The starting design is a 113-residue nanobody set against a mostly helical patch of a PAS domain-containing protein from Hyphomicrobiales.

Target sequence: MTPFALPEKLDRDLVPVQSYWDGLRRAGNEMPFWDDVKQPVLEELGTGALLIDVFAQPERFRFNFLSRALNQGAASTLKGRFADEGALPHPFEYLRAQASAAVEARKPTYYRHEGDGGYARLLLPMWGDGRISMLLGAISSV

Starting nanobody: QVQLVESGGGLVQPGRSLRLSCAASGYDVSVLIMAWYRQAPGKQRELVASILPAGRTKYADSVKGRFTISRDNGKNTVYLQMNSLKPEDTAVYYCNVRQFDYWGQGTQVTVSS

Co-folded model of the target and the binder:
């Protein structure tokens, strides 16, 4: 029931992004509005950060923004592409499943990839236009 | 909410040193982008130094080699060590949290004979 549940102790390099997301929440709301996010702040945090558009009927996910730390190699071609249009490169294994879980649970989600090239990925839902319409993501090497 | 309390300003002679402190509450400084800005009379506010969560620092060209920003996570405080002070460093110094655009009230630094 919790394949993408947060760990008891979040990876050190992911904490600044989670803290930013949490600090943008308005009083009483379970998640921030996506239009309160400032992309320059995501760049200054230094963690590999991304924004993903969330569509409904059908559910689809589109890469909107990747910070410089993440926007390298194969990832440099992802902006504007849907996550369901072909195989996703490392470090986007299981991205669609995690994103869908974040939308369904209306909560932060976490995925850890073990082994060589291991990483941890945080996906955080955000509100807009009466629904979850964007995810804030962060990826850190482990 | 983040609250910022600045201290350590004062009147000093040229060539001397001061250390400014910015005590934060409401958030752990280790996850914040903390910055010092200054504003001299009649001038625009300018970035002096910043420190990122990972510890990387940036400095304005006019203070490089003389000023050092640092962080003490145990005291939840950010410092600006200002060495070799010049009359041109005279300003109100402000602590800032970049993520949420929170500002302290400022502390006056005056460098004068």
């Amino acid at each position: 029931m919790t394949p993408f549940a947060l760990p008891e102790k979040l990876d050190r390099d992911l904490v600044p992004v989670q803290s930013y997301w949490d600090g943008l929440r308005r009083a009483g709301n379970e998640m921030p509005f996506w239009d309160d996010v400032k992309q320059p702040v995501l760049e200054e945090l230094g963690t590999g950060a991304l924004l993903i558009d969330v569509f409904a009927q059908p559910e689809r996910f589109r890469f909107n923004f990747l910070s410089r730390a993440l926007n390298q190699g194969a990832a440099s071609t992802l902006k504007g592409r849907f996550a369901d249009e072909g195989a996703l490169p490392h470090p986007f294994e299981y991205l669609r499943a995690q994103a869908s879980a974040a939308v369904e649970a209306r909560k932060p989600t976490y995925y850890r990839h073990e082994g060589d090239g291991g990483y941890a990925r945080l996906l955080l839902p955000m509100w807009g236009d009466g629904r979850i319409s964007m995810l804030l993501g962060a990826i850190s090497s482990v | 909410q983040v609250q910022l309390v600045e201290s350590g300003g004062g009147l000093v002679q040229p060539g001397r040193s001061l250390r400014l402190s910015c005590a934060a509450s409401g958030y752990d400084v280790s996850v914040l982008i903390m910055a010092w800005y200054r504003q001299a009379p009649g001038k625009q506010r300018e970035l002096v130094a910043s420190i990122l969560p990972a510890g990387r620092t940036k400095y304005a060209d006019s203070v490089k080699g003389r000023f050092t920003i640092s962080r003490d996570n145990g005291k939840n405080t950010v410092y600006l060590q200002m060495n070799s002070l010049k009359p041109e460093d005279t300003a109100v110094y402000y602590c800032n949290v970049r993520q949420f655009d929170y500002w302290g009230q400022g502390t006056q630094v005056t460098v004068s004979s």

Numbering runs sequentially along each chain, not by an antibody scheme. All structures and binding effects here are computed, and none has been tested experimentally.

In CDR1, the binder's Y27 lies against target S19 and G23 and hydrogen-bonds to their backbone, V31 meets target V15, P16 and S19, and I33 rests on target E44 and L45. CDR2 places P53 on target P16. In CDR3, R98 forms a salt bridge with target E44, Q99 touches target Y20, V41 and L45, and F100 sits against target Y20, G23 and L24. Each step mutates the parent sequence, meaning the best design so far.

Step 1 combines I33T, L52V and R98S. All three original residues touch target E44, L52 only faintly, and I33 also reaches L45. The predicted outcome for binding is a steep decline. The variant has no reliable pose, possibly because it gives up both nonpolar packing and a salt bridge.

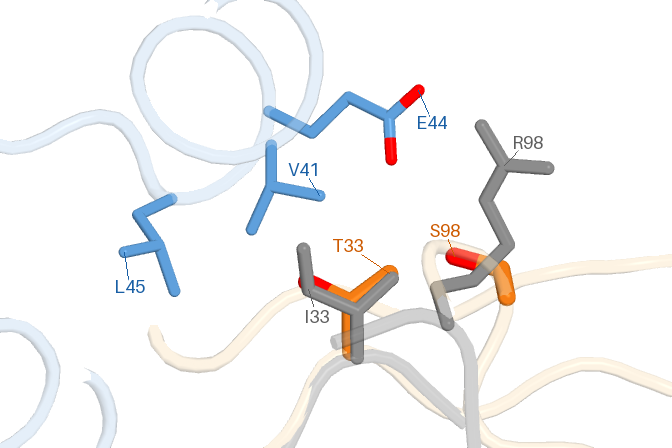
I33T and R98S overlaid on the parent's pose near target V41, E44 and L45, with old side chains gray, new ones orange and target residues blue. These views use one predicted model apiece and draw its polar contacts as dashes; the discussion ignores those that don't recur across predictions.

Step 2 makes V31F, at the contact with target V15, P16 and S19, and R98P, at the salt bridge to E44. Predicted affinity stands far below that of the parent sequence. No dependable placement emerges; phenylalanine may crowd the helix, or proline may distort CDR3.

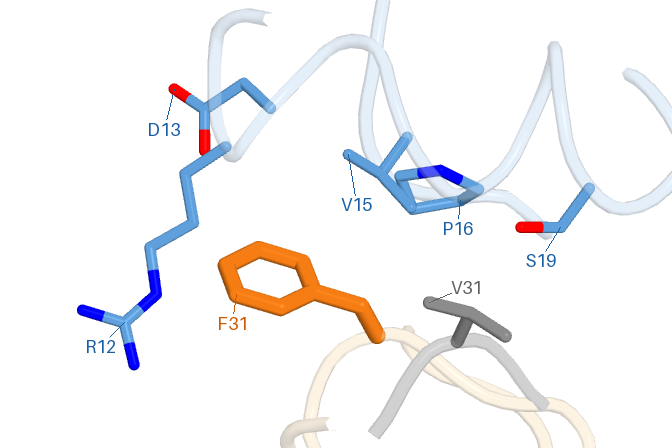
V31F beside target V15, P16 and S19.

Step 3 changes only that valine, which faces target V15, P16 and S19. If the binder takes on V31E, its engagement will likely be severely impaired. The pose becomes uncertain, plausibly because a carboxylate is costly to bury against a largely nonpolar patch.

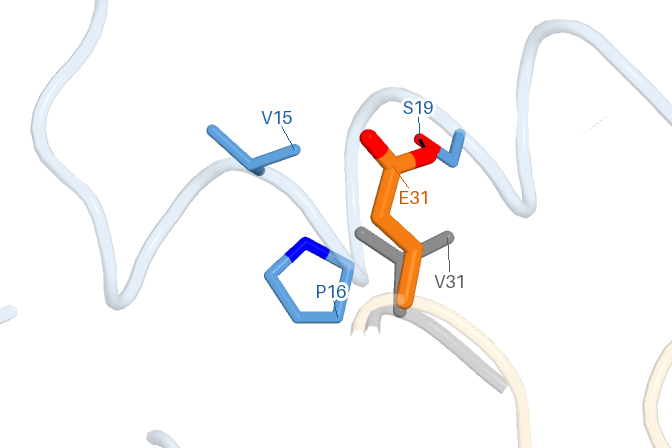
V31E with target V15, P16 and S19.

Step 4 makes R98Y, replacing the arginine paired with target E44. The predicted result is an improvement in binding, and the mutation is carried forward. Y98 lies against target V41, while binder K58 picks up a salt bridge with E44. The ring probably adds useful nonpolar contact without leaving the glutamate unpaired.

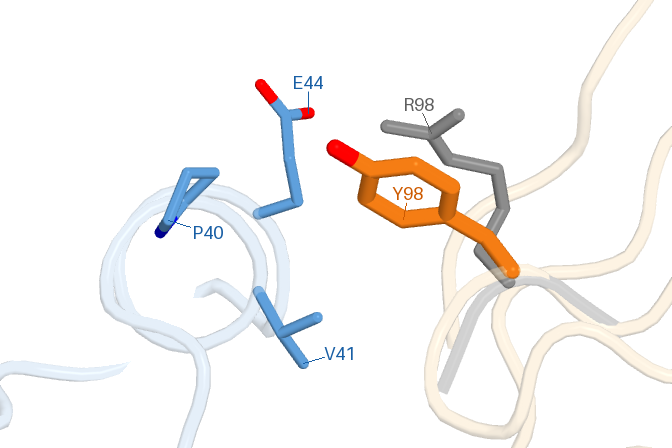
R98Y near target P40, V41 and E44.

Step 5, F100Y, adds a hydroxyl to the ring that meets target Y20, G23 and L24. Modelled affinity falls below the parent's. The new contacts cannot be trusted, but the site may lack room or a hydrogen-bond partner for a polar tip.

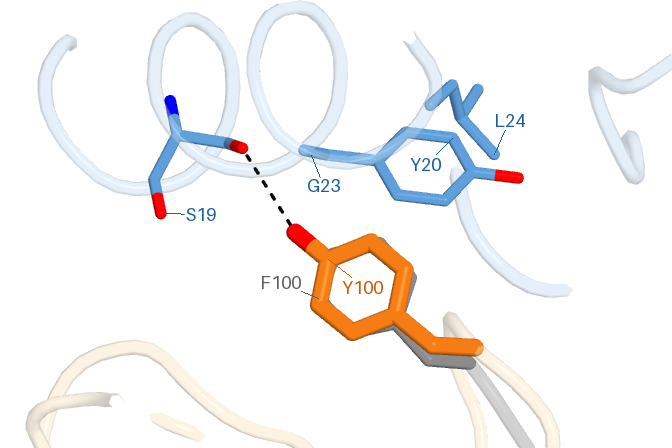
F100Y among target Y20, G23 and L24.

In step 6, P53F alters the contact with target P16, F100I the contact with Y20, G23 and L24, and D101S a glancing touch on K38. With these mutations, engagement is expected to be much weaker. The binder finds no convincing position. Losing the F100 ring is a plausible cause, though the effects cannot be separated.

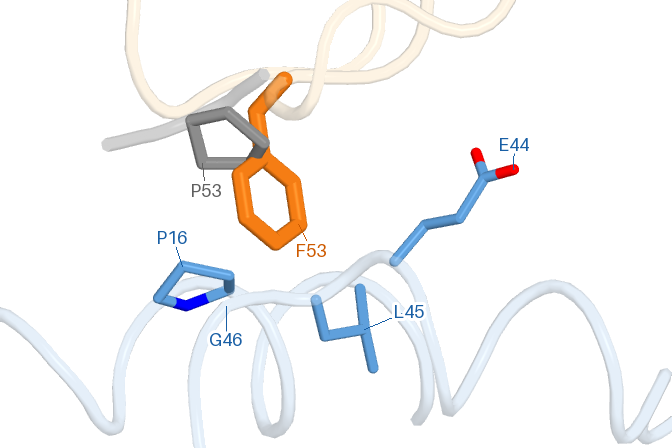
P53F with target P16, E44, L45 and G46.

Step 7 pairs L52Y, at the fringe of target E44, with Y98D, which replaces the ring on V41. The computed outcome is a large decline, with no settled pose. Aspartate may both forfeit the packing and repel E44, and the bulkier Y52 could contribute.

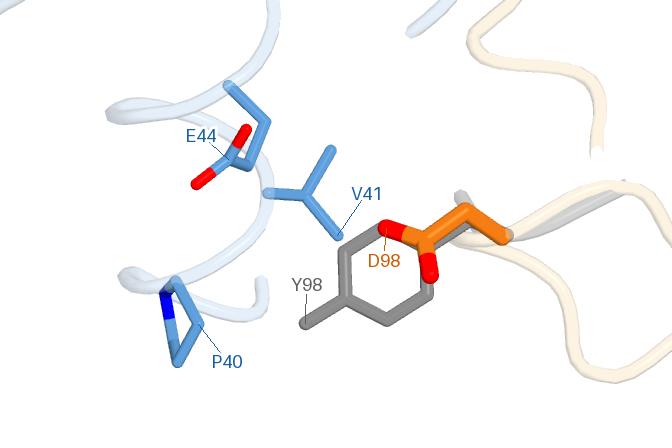
Y98D overlaid on the parent's pose near target P40, V41 and E44.

Step 8 tests I33T alone, where isoleucine rests on target E44 and L45. Predicted affinity is far below that of the parent sequence, and the placement is unreliable. Threonine is also branched but is smaller and polar, which suggests that this position needs nonpolar bulk.

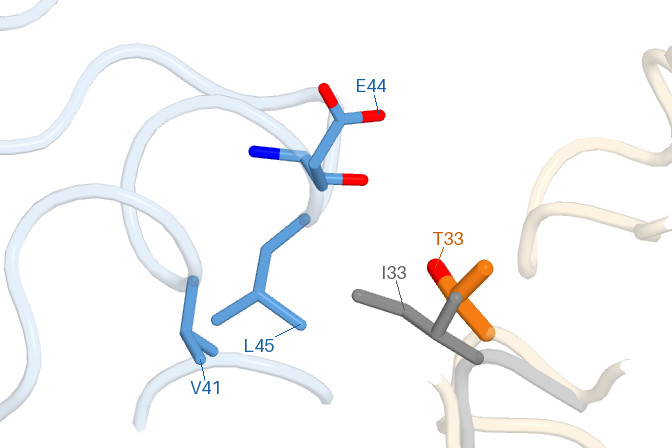
I33T superimposed on the parent's pose beside target V41, E44 and L45.

Step 9 changes the tyrosine on target V41 and the aspartate that grazes K38. If the binder adopts Y98F and D101P, engagement will likely suffer badly. No clear pose shows why. Phenylalanine keeps the ring, so proline's backbone constraint is a suspect, but the lost hydroxyl may matter too.

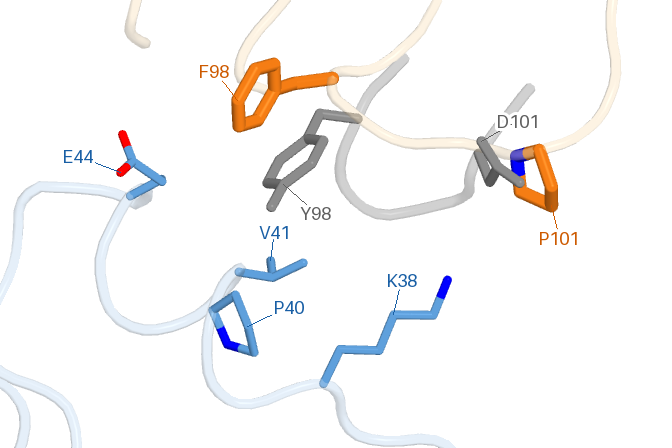
Y98F and D101P laid onto the parent's pose near target K38, P40, V41 and E44.

Step 10 brings together I33T, at target E44 and L45, Y98F, at V41, and F100P, at Y20, G23 and L24. The prediction is a sharp decline in binding, without a trustworthy arrangement. I33T was already damaging alone, and removing the F100 ring probably adds to the cost.

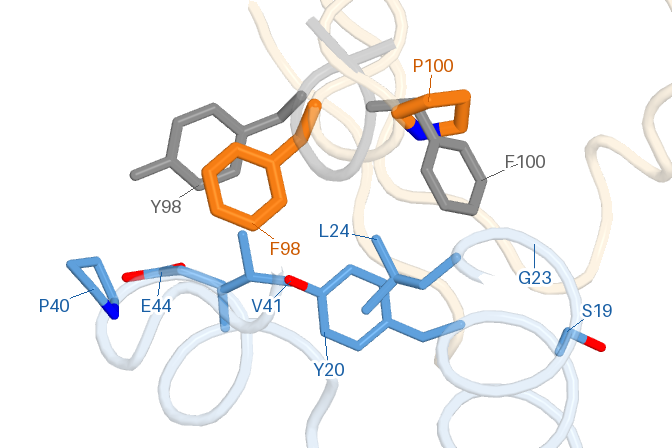
Y98F and F100P laid onto the parent's pose with target Y20, G23, L24 and V41.

Step 11 alters CDR2 through P53I, A54K and R56S. P53 touches target P16, while the other two have no steady contact. Computed affinity stands above the parent's, and all three mutations are kept. I53 spans target P16 and L45, K54 forms a salt bridge with D13 and leans on G46, and S56 remains unengaged. Binder Y27 gains packing on target S19, but the V31 contact with target V15, the I33 contact with L45 and the K58 bridge to E44 are lost. The longer reach of I53 and K54 seems to outweigh those losses, although no mutation is isolated.

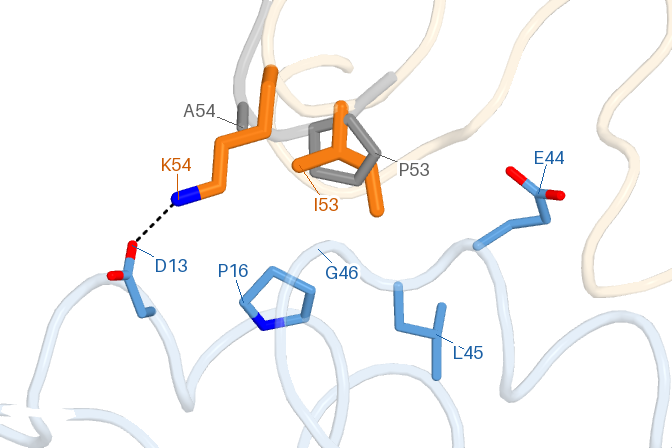
P53I and A54K facing target D13, P16, L45 and G46.

Step 12 replaces the glutamine lying on target Y20 and V41. With Q99V, engagement is predicted to be greatly impaired. The binder cannot be placed with confidence; a short, branched valine may fail to reach across both residues.

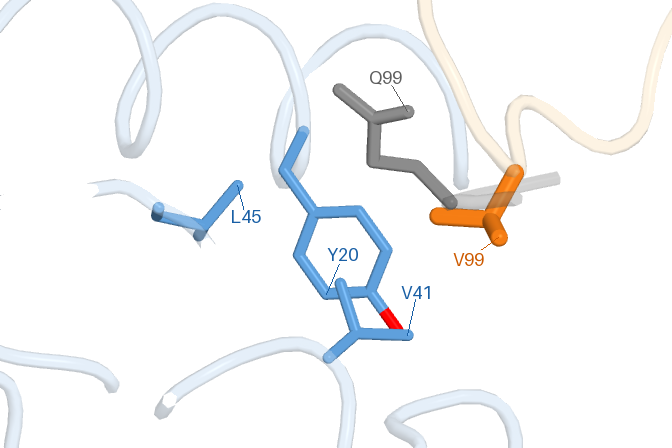
Q99V beside target Y20, V41 and L45.

Step 13 makes V31M, at target P16 and S19, and I33T, at E44. The modelled outcome is a heavy decline, with the pose unresolved. I33T may account for it, so methionine cannot be judged separately.

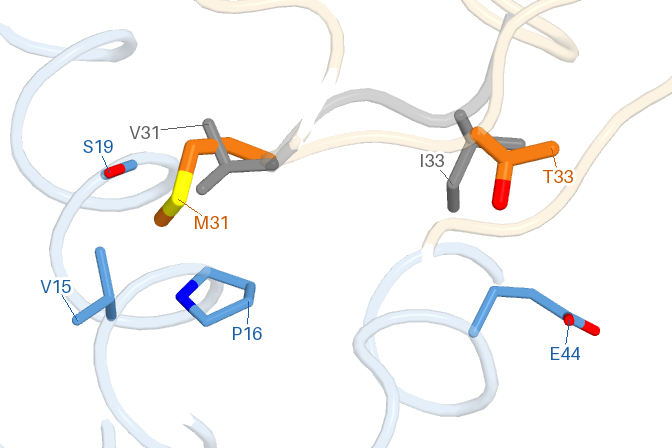
V31M and I33T overlaid on the parent's pose near target V15, P16, S19 and E44.

Step 14 introduces Y27N and L52K. Y27 lies on target S19 and G23 and hydrogen-bonds to the G23 backbone, while L52 only brushes E44. Predicted affinity rises above that of the parent sequence, and both mutations are retained. K52 forms a salt bridge with target E44, and N27 just grazes S19. Binder K54 trades its bridge to target D13 for a hydrogen bond to the G46 backbone. Giving E44 a charged partner again is the likeliest benefit, though neither mutation is tested alone.

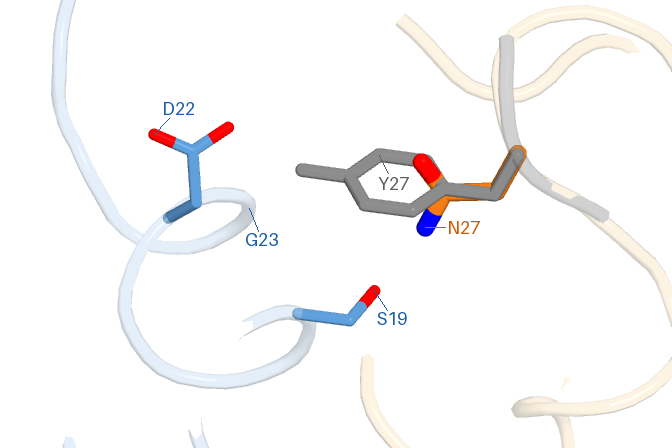
Y27N near target S19, D22 and G23.

Step 15 applies I53P, at target P16 and L45, Y98R, at V41, and Q99H, at Y20 and V41. If the binder takes these on, engagement will likely be far poorer. No credible pose results. Two mutations restore starting residues and presumably surrender the packing gained since, and histidine may not fit where glutamine does.

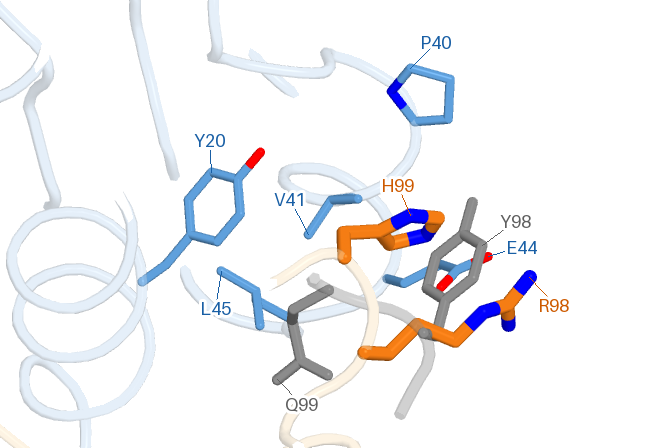
Q99H and Y98R with target Y20, V41, E44 and L45.

Step 16 makes I33K, at target E44, Y98R, at V41, and D101N, at the edge of K38. The expected outcome is a large decline, and the binding geometry is uncertain. With binder K52 already paired to E44, more positive charge probably cannot repay the lost nonpolar contact.

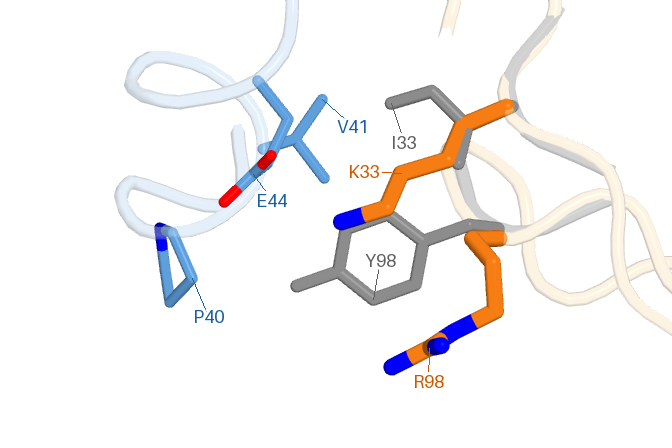
Y98R and I33K superimposed on the parent's pose near target P40, V41 and E44.

The best design is the one from step 14, carrying Y27N, L52K, P53I, A54K, R56S and R98Y. It is predicted to bind far better than the start, with moderate confidence in its modelled interface.

Final nanobody: QVQLVESGGGLVQPGRSLRLSCAASGNDVSVLIMAWYRQAPGKQRELVASIKIKGSTKYADSVKGRFTISRDNGKNTVYLQMNSLKPEDTAVYYCNVYQFDYWGQGTQVTVSS

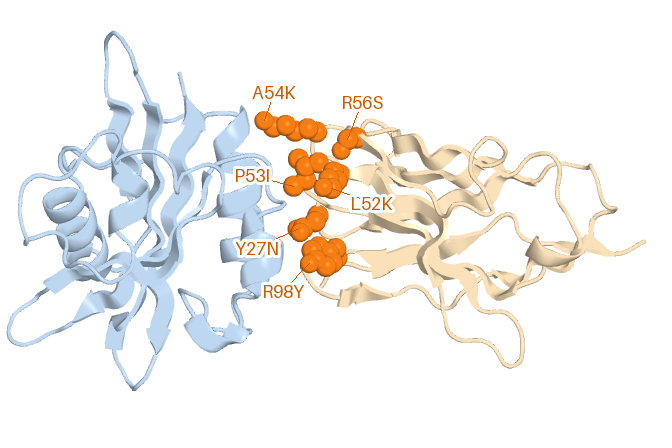
The final complex, with the target pale blue, the binder pale orange and side chains that differ from the start as orange spheres.

Against this target, the predictions favor closely fitted, mostly nonpolar contacts on the helices. In CDR3, that means Y98 on target V41, Q99 across Y20 and V41, and F100 against Y20, G23 and L24. The other loops supply aliphatic side chains: V31 on target P16 and S19, I53 between P16 and L45, and I33 against E44. At the target loop, the favored design uses lysines, with K52 pairing with E44 and K54 reaching the G46 backbone. The evidence for binder positions 52 to 54 comes from combined mutations, as does the sign that position 27 can do without its ring.

The predictions argue most directly against an acid at binder position 31, a smaller polar residue at 33, a short branched one at 99 and an added hydroxyl at 100. Every variant that puts proline into CDR3 or replaces Y98 also fares poorly, though always alongside other mutations. They favor keeping the packing intact and supplying E44's positive partner from a nearby lysine, which leaves position 98 free for tyrosine.